# Tuning a minibinder against the Woronin body major protein

The target, Woronin body major protein from Sordariomycetes: MGYYDDDAHGHVEADAAPRATTGTGTGSASQTVTIPCHHIRLGDILILQGRPCQVIRISTSAATGQHRYLGVDLFTKQLHEESSFVSNPAPSVVVQTMLGPVFKQYRVLDMQDGSIVAMTETGDVKQNLPVIDQSSLWNRLQKAFESGRGSVRVLVVSDHGREMAVDMKVVHGSRL

The starting binder, 79 residues long: SSVFSKFSEEELKELKEEADKIFSNIIERFREEDGDGEFTRRDFIEGFAEEYDSDDDYYDAAMFHLFQDLFYKLWDFEN

Predicted complex (target, then binder):
């Protein structure tokens, strides 16, 4: 039993090489960003157990100081939970991070029947882009789009080729 | 199964009514304390964490979802 997992190896830990791909063996690679834990707040979107999730609870171990995040999968609505990644770049320095998704931003061209038509930065047009059914995002998008002011953009995440708008922003002025 | 499939329509209605009540209390307290101050998403989320505590992860997920929807509907309307 010693320093190996349950004969699956690595119960001691540490298996640095395959760790970068552990939990992402779904057959589709997604780009991620590293986020310092002190920047993370409830409602932020993280990658938890390889899934894009909205954080609903943050806890910290009194014994280790390690943070733990509980979130709801944006696509499946299942719960996922993951502890922070801890590193010590210097003897008295502890850094804790989590992974987050890289959002794509698309410009909204039209809105119809619960989905949107949007343009990528390269000029490609996406038809029937779904909008997440939370945070009243559809209503917020509709109000902003119908106002005719500025450029309305959506933040998009993907899951095995499925794309979904999960947030929005409005860009004004010369930044259109 | 999904977090929200654990609840019936009636249970979700009761959760929504509870969320509305807690949201109203948070807003009332904020206005009494800060008057003309701007109420932000961070103020709301932190107020939720102070007002709501449960031992059921599925219940907490449903309540957070309802709070977030409520915040964005009403906050955008008021601002």
């Amino acid at each position: 039993m010693g320093y190996y997992d349950d004969d699956a190896h690595g119960h001691v830990e540490a298996d640095a090489a395959p760790r970068a791909t552990t939990g992402t063996g779904t057959g589709s690679a997604s780009q991620t960003v590293t986020i310092p834990c002190h920047h993370i707040r409830l409602g932020d979107i993280l990658i938890l157990q390889g899934r894009p999730c909205q954080v609903i609870r943050i806890s910290t171990s009194a014994a280790t100081g390690q943070h733990r995040y509980l979130g709801v999968d944006l696509f499946t609505k299942q719960l996922h939970e993951e502890s922070s990644f801890v590193s010590n770049p210097a003897p008295s320095v502890v850094v804790q991070t989590m992974l987050g998704p890289v959002f794509k931003q698309y410009r909204v061209l039209d809105m119809q029947d619960g989905s949107i038509v949007a343009m990528t930065e390269t000029g490609d047009v996406k038809q029937n882009l779904p909008v997440i059914d939370q945070s009243s995002l559809w209503n917020r998008l509709q109000k902003a789009f119908e106002s005719g002011r500025g450029s309305v953009r959506v933040l998009v995440v993907s899951d095995h080729g499925r794309e979904m708008a999960v947030d929005m922003k409005v860009v004004h002025g010369s930044r259109l | 199964s999904s977090v929200f499939s654990k609840f019936s329509e009636e249970e979700l209605k009761e959760l929504k009514e509870e969320a509305d009540k807690i949201f109203s209390n948070i807003i009332e307290r904020f206005r009494e304390e800060d008057g003309d101050g701007e109420f932000t998403r961070r103020d709301f989320i932190e107020g939720f964490a102070e007002e709501y505590d449960s031992d059921d992860d599925y219940y907490d997920a449903a309540m957070f979802h309802l709070f977030q929807d409520l915040f964005y509907k009403l906050w955008d309307f008021e601002n």

The target's site centres on strands carrying hydrophobic I56, L70, V72 and L79 alongside Q54 and R57. Nearby lie its R41, L42 and D44, and a polar loop from Q134 to S136. The binder meets this surface mainly with helix 3, helped by helix 2. Every structure and effect on binding described here comes from computation, not experiment.

## 1. D60->M and A61->L

After D60->M and A61->L, the binder is predicted to lose much affinity relative to the start. Methionine cannot keep binder D60's salt bridge with target R57, and leucine adds bulk where alanine grazed target I56, V72 and L79. The variant cannot be placed reliably, and either mutation could be responsible.

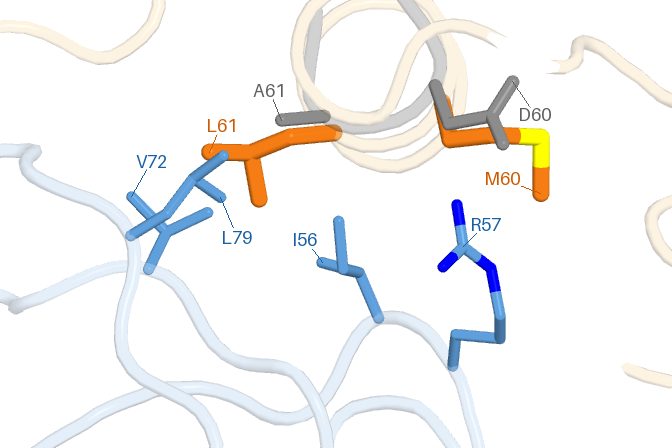
D60->M and A61->L on the earlier pose near target I56, R57, V72 and L79, with old side chains gray, new ones orange and target residues blue. The close-ups each come from a single predicted structure, whose polar contacts are dashed; the text goes by what most predictions agree on, which may be fewer bonds.

## 2. F64->W

The F64->W variant loses much of its predicted affinity. Binder F64 lies against target L42, G43, Q54 and I56. With tryptophan, no dependable binding arrangement emerges, perhaps because the double ring is too large for this spot.

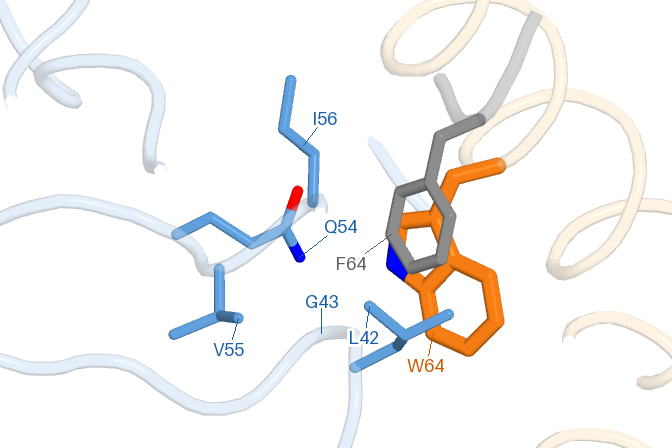
F64->W beside target L42, G43, Q54 and I56.

## 3. Y58->K and Q68->L

For Y58->K with Q68->L, the model gives severely impaired binding. Binder Y58 covers target L79, while binder Q68 hydrogen-bonds to target Q54 and rests against S135. The pair puts a charge by a hydrophobic residue and removes a polar partner. The variant's placement is uncertain, and the two effects cannot be separated.

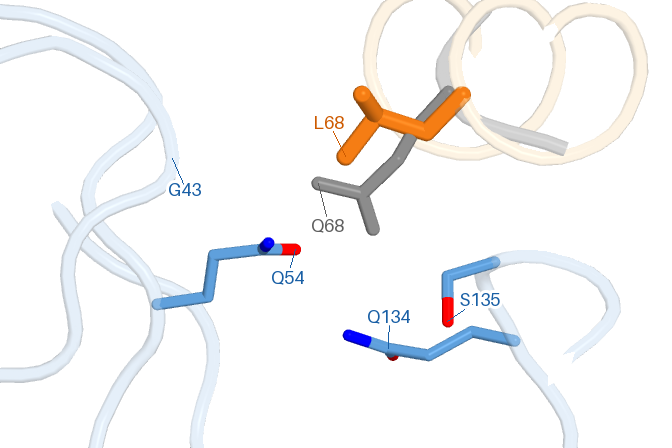
Q68->L on the earlier pose, near target Q54, Q134 and S135.

## 4. R42->Y and F64->L

Given R42->Y and F64->L, the variant is expected to fall far short of the starting design. Tyrosine removes a positive charge beside target R41, while leucine takes away the flat ring next to target L42 and I56. No trustworthy complex results, and this design alone cannot assign the loss.

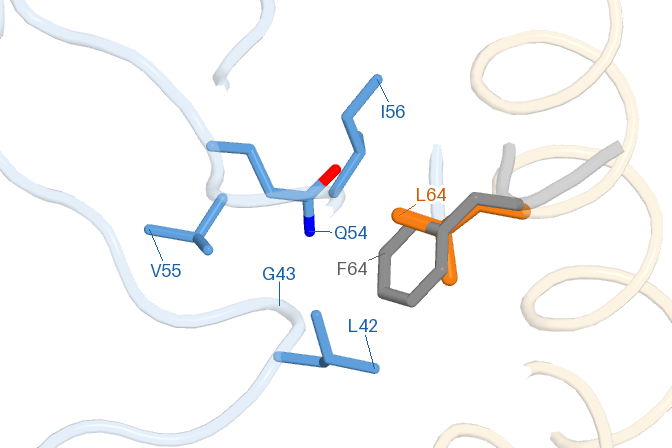
F64->L beside target L42, G43, Q54 and I56.

## 5. D60->W

Bearing D60->W, the binder is predicted to bind more strongly. It trades the aspartate's salt bridge for a ring that lies against target I56 and R57 and hydrogen-bonds to the I56 backbone.

The binder also shifts. Its D53 now forms a salt bridge with target R57 and its S54 makes a backbone hydrogen bond to that arginine, while its F64 leaves target G43 and Q54. The gain plausibly comes from adding packing while still satisfying the arginine. W60 is carried forward.

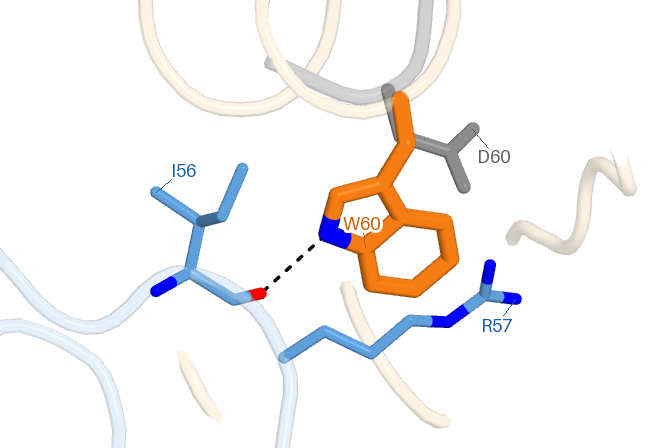
D60->W beside target I56 and R57.

## 6. F64->A

After F64->A, computed affinity drops far below that of the best design so far. Binder F64 now contacts target L42 and I56, and a methyl group probably leaves that surface uncovered. The model finds no convincing placement for the variant.

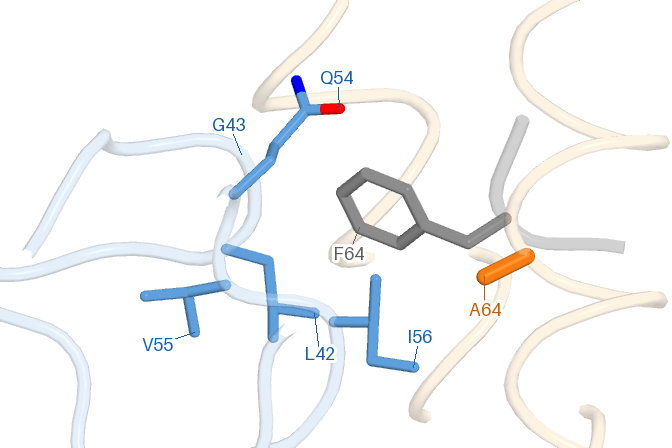
F64->A near target L42, Q54 and I56.

## 7. R41->Q and F64->L

The variant with R41->Q and F64->L loses a great deal of predicted affinity, and its position on the target is unresolved. Binder R41 only brushes target G43, whereas binder F64 sits against target L42 and I56. Suspicion falls on the leucine, shared with design 4, although it is never tested alone.

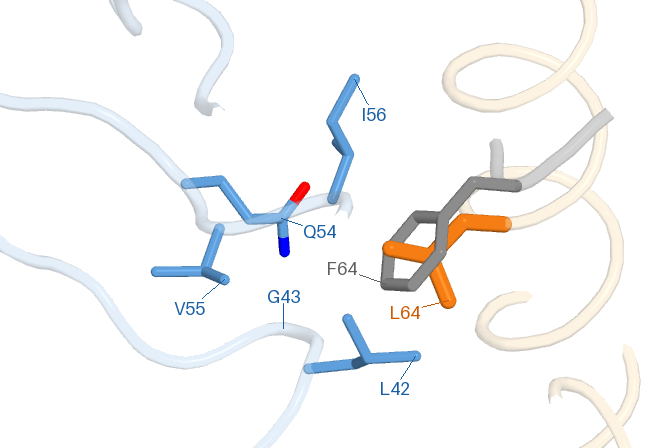
F64->L near target L42, G43 and I56.

## 8. D69->R

Modelling D69->R gives greatly impaired binding. In the best design so far, binder D69 only grazes target S136, and arginine makes similarly faint contact with target D133 and S136. The binder moves, its Y72 reaching target S136 and its H65 leaving target V72. The longer, oppositely charged side chain may displace helix 3, but these contacts hardly explain so large a loss.

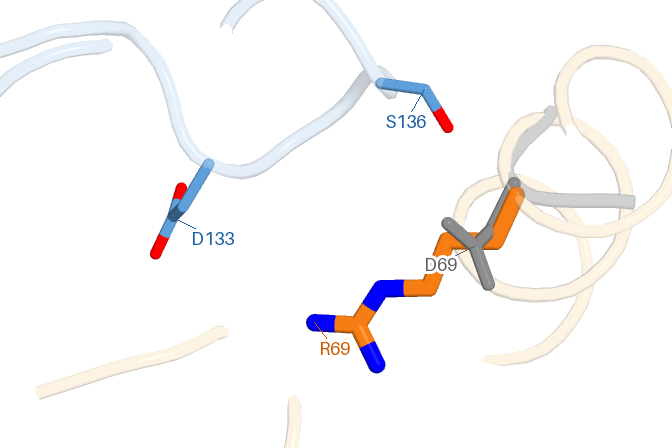
D69->R near target D133 and S136.

## 9. R42->Y

Given R42->Y, the variant is expected to surpass the best design so far. Binder R42 forms a salt bridge with target D44 but also presses against the like-charged target R41. Tyrosine keeps the R41 contact and hydrogen-bonds to D44, so it probably relieves repulsion while retaining both partners. Y42 is kept. The result also points to F64->L as the problem in design 4, though that design lacked W60.

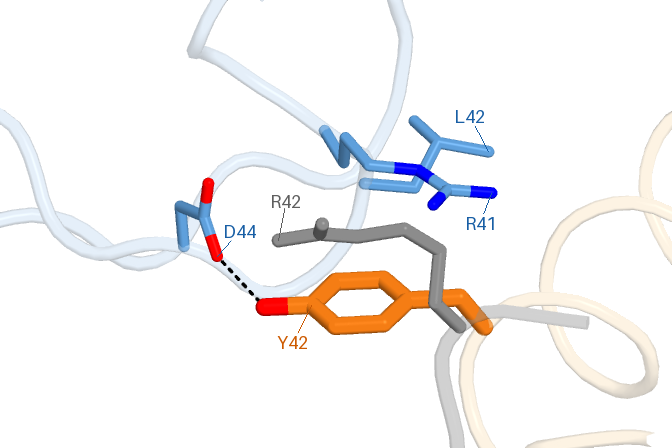
R42->Y beside target R41, L42 and D44.

## 10. A61->K and F64->Y

Bearing A61->K and F64->Y, the binder is predicted to bind far less strongly, with no reliable orientation. Lysine brings length and charge to where alanine skims target I56, V72 and L79. Tyrosine adds a hydroxyl to the ring lying on target I56. Either could disrupt this hydrophobic patch.

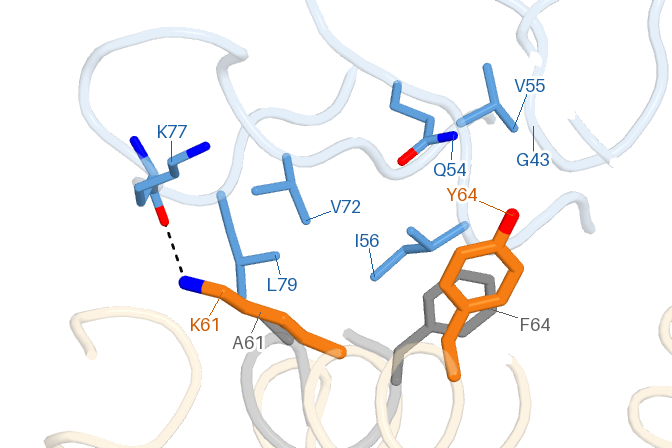
A61->K and F64->Y near target Q54, I56, V72, K77 and L79.

## 11. S2->E and D53->N

After S2->E and D53->N, the binder shows a large predicted loss in affinity relative to the best design so far, and its docking becomes uncertain. Binder S2 has only glancing contact with target K77, but binder D53 forms a salt bridge with target R57. Losing that charge is the likelier cause, though neither mutation is isolated.

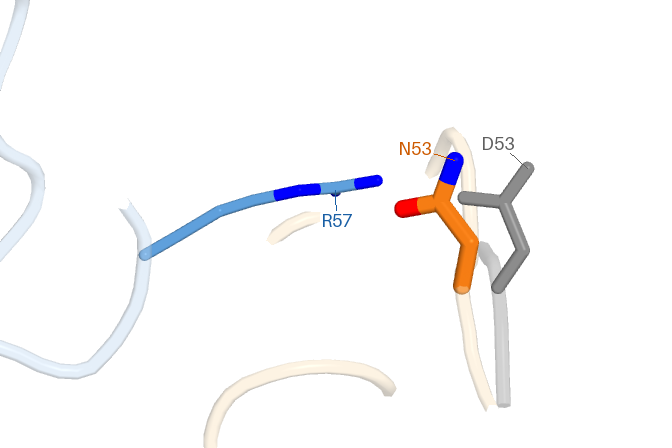
D53->N on the earlier pose, beside target R57.

## 12. A49->R

The A49->R variant loses predicted affinity. Arginine makes fuller contact with target L42 than alanine does. Binder F64 also regains target L42, and binder D57 pairs with target R57. However, the salt bridge from binder E46 to target R41 disappears. That loss, or extra positive charge near the target's arginines, may outweigh the added contacts.

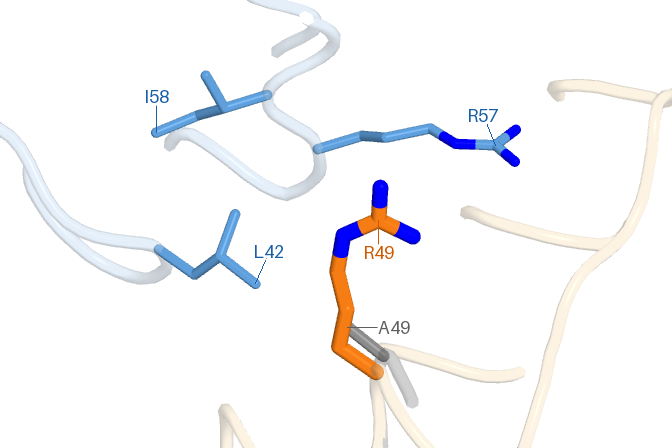
A49->R near target L42, R57 and I58.

## 13. D57->E

For D57->E, the model reports essentially unaltered binding. Both acids at binder position 57 lie against target L70 and near the like-charged E81, so the extra methylene seems to change little. Aspartate stays.

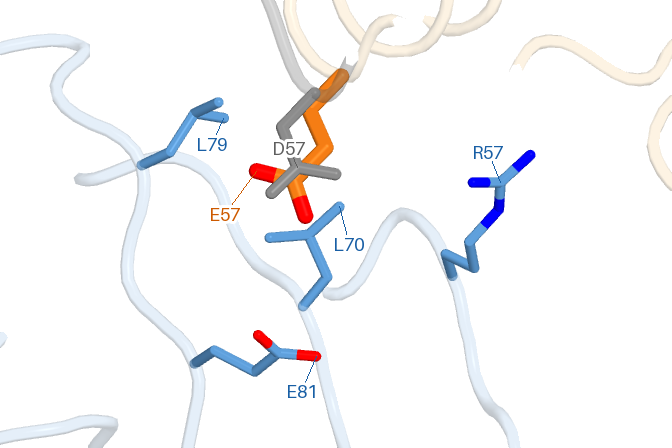
D57->E near target R57, L70, L79 and E81.

## 14. S2->N and I45->L

Given S2->N and I45->L, the variant is expected to outperform the best design so far. Asparagine, like serine, only brushes target K77, and leucine, like isoleucine, rests against target L42. Leucine generally suits helices better, but the contacts do not explain the gain or credit either mutation. Both are carried forward.

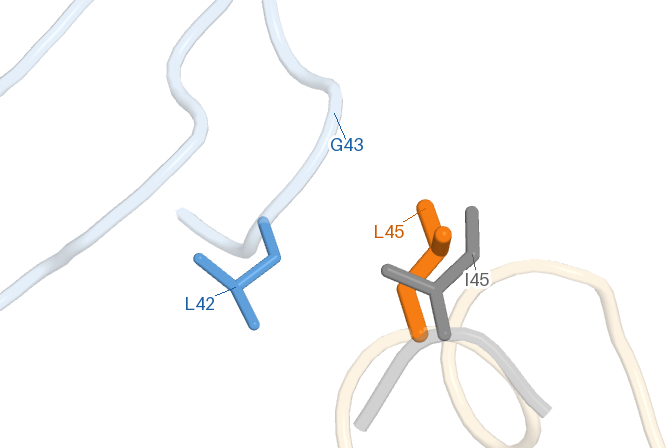
I45->L beside target L42 and G43.

## 15. F64->D

Bearing F64->D, the binder is modelled as binding much less strongly. Aspartate still touches target I56, but offers it a charge in place of a hydrophobic ring. The binder shifts: its Y42 trades packing against target D44 for L42, its H65 leaves target V72, and its Q68 leaves target S135. With every replacement tried here faring poorly, phenylalanine's size and nonpolar face both seem to matter.

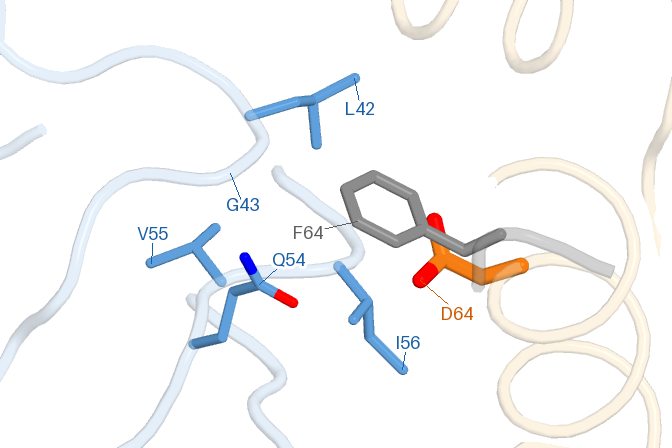
F64->D near target L42, Q54 and I56.

## 16. D57->E

After D57->E, now alongside N2 and L45, the binder shows rough parity in predicted affinity with the best design so far. Glutamate keeps the contact with target L70 and comes near target E81, and the bridge from binder D53 to target R57 is lost. That bridge may therefore be less essential than design 11 suggests. Aspartate is retained.

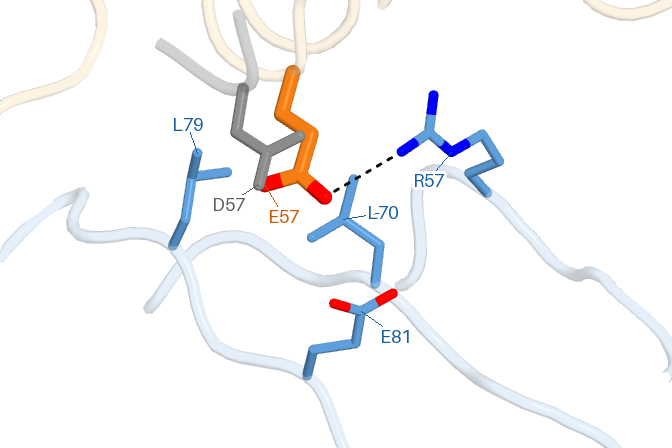
D57->E beside target R57, L70 and E81.

## 17. F4->Y

The F4->Y variant keeps about the same predicted affinity. Neither ring makes lasting contact with the target from this binder loop, so the hydroxyl presumably has little to act on. The mutation is not kept.

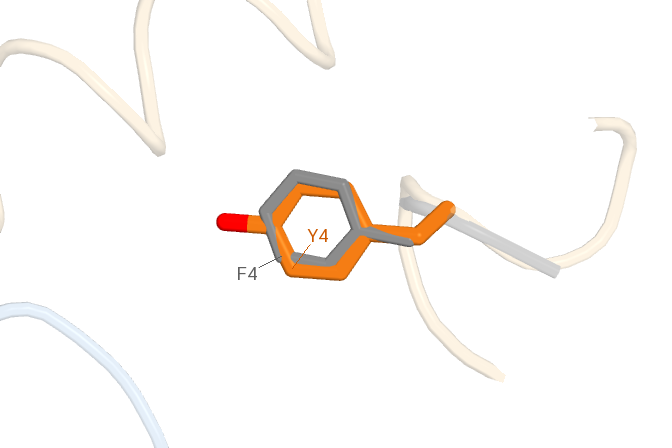
F4->Y, with no target residue close enough to be drawn.

## The resulting binder

Design 14 is the best overall, combining S2->N, R42->Y, I45->L and D60->W. It is predicted to bind far better than the start, with a confidently modelled interface.

Its sequence: SNVFSKFSEEELKELKEEADKIFSNIIERFREEDGDGEFTRYDFLEGFAEEYDSDDDYYWAAMFHLFQDLFYKLWDFEN

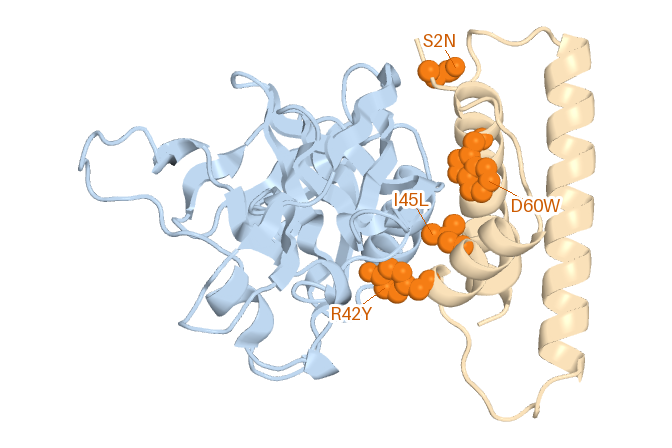
The whole final complex, with the target pale blue, the binder pale orange and side chains that differ from the start as orange spheres.

## What this target wants

The predictions favor an aromatic core on binder helix 3: phenylalanine at 64 against target I56, and tryptophan at 60 spanning target I56 and R57. Binder D53 and S54 supply polar partners for that arginine. On helix 2, they favor neutral, hydrogen-bonding tyrosine at 42 for target R41 and D44, with binder E46 pairing with target R41 and a hydrophobic residue at 45 covering target L42.

Farther along the interface, binder H65, Q68 and D69 hydrogen-bond to target Q134, Q54 and S136 respectively. Binder Y58 covers target L79, and binder Y72 lies against target S135 and R140. These contacts are mostly untested individually, whereas binder positions 4 and 57 tolerate conservative changes.

The predictions argue against replacing binder F64 and against arginine at binder positions 42, 49 or 69. More tentatively, since the evidence comes from paired mutations, they favor keeping binder A61 small, Y58 aromatic, Q68 polar and D53 acidic.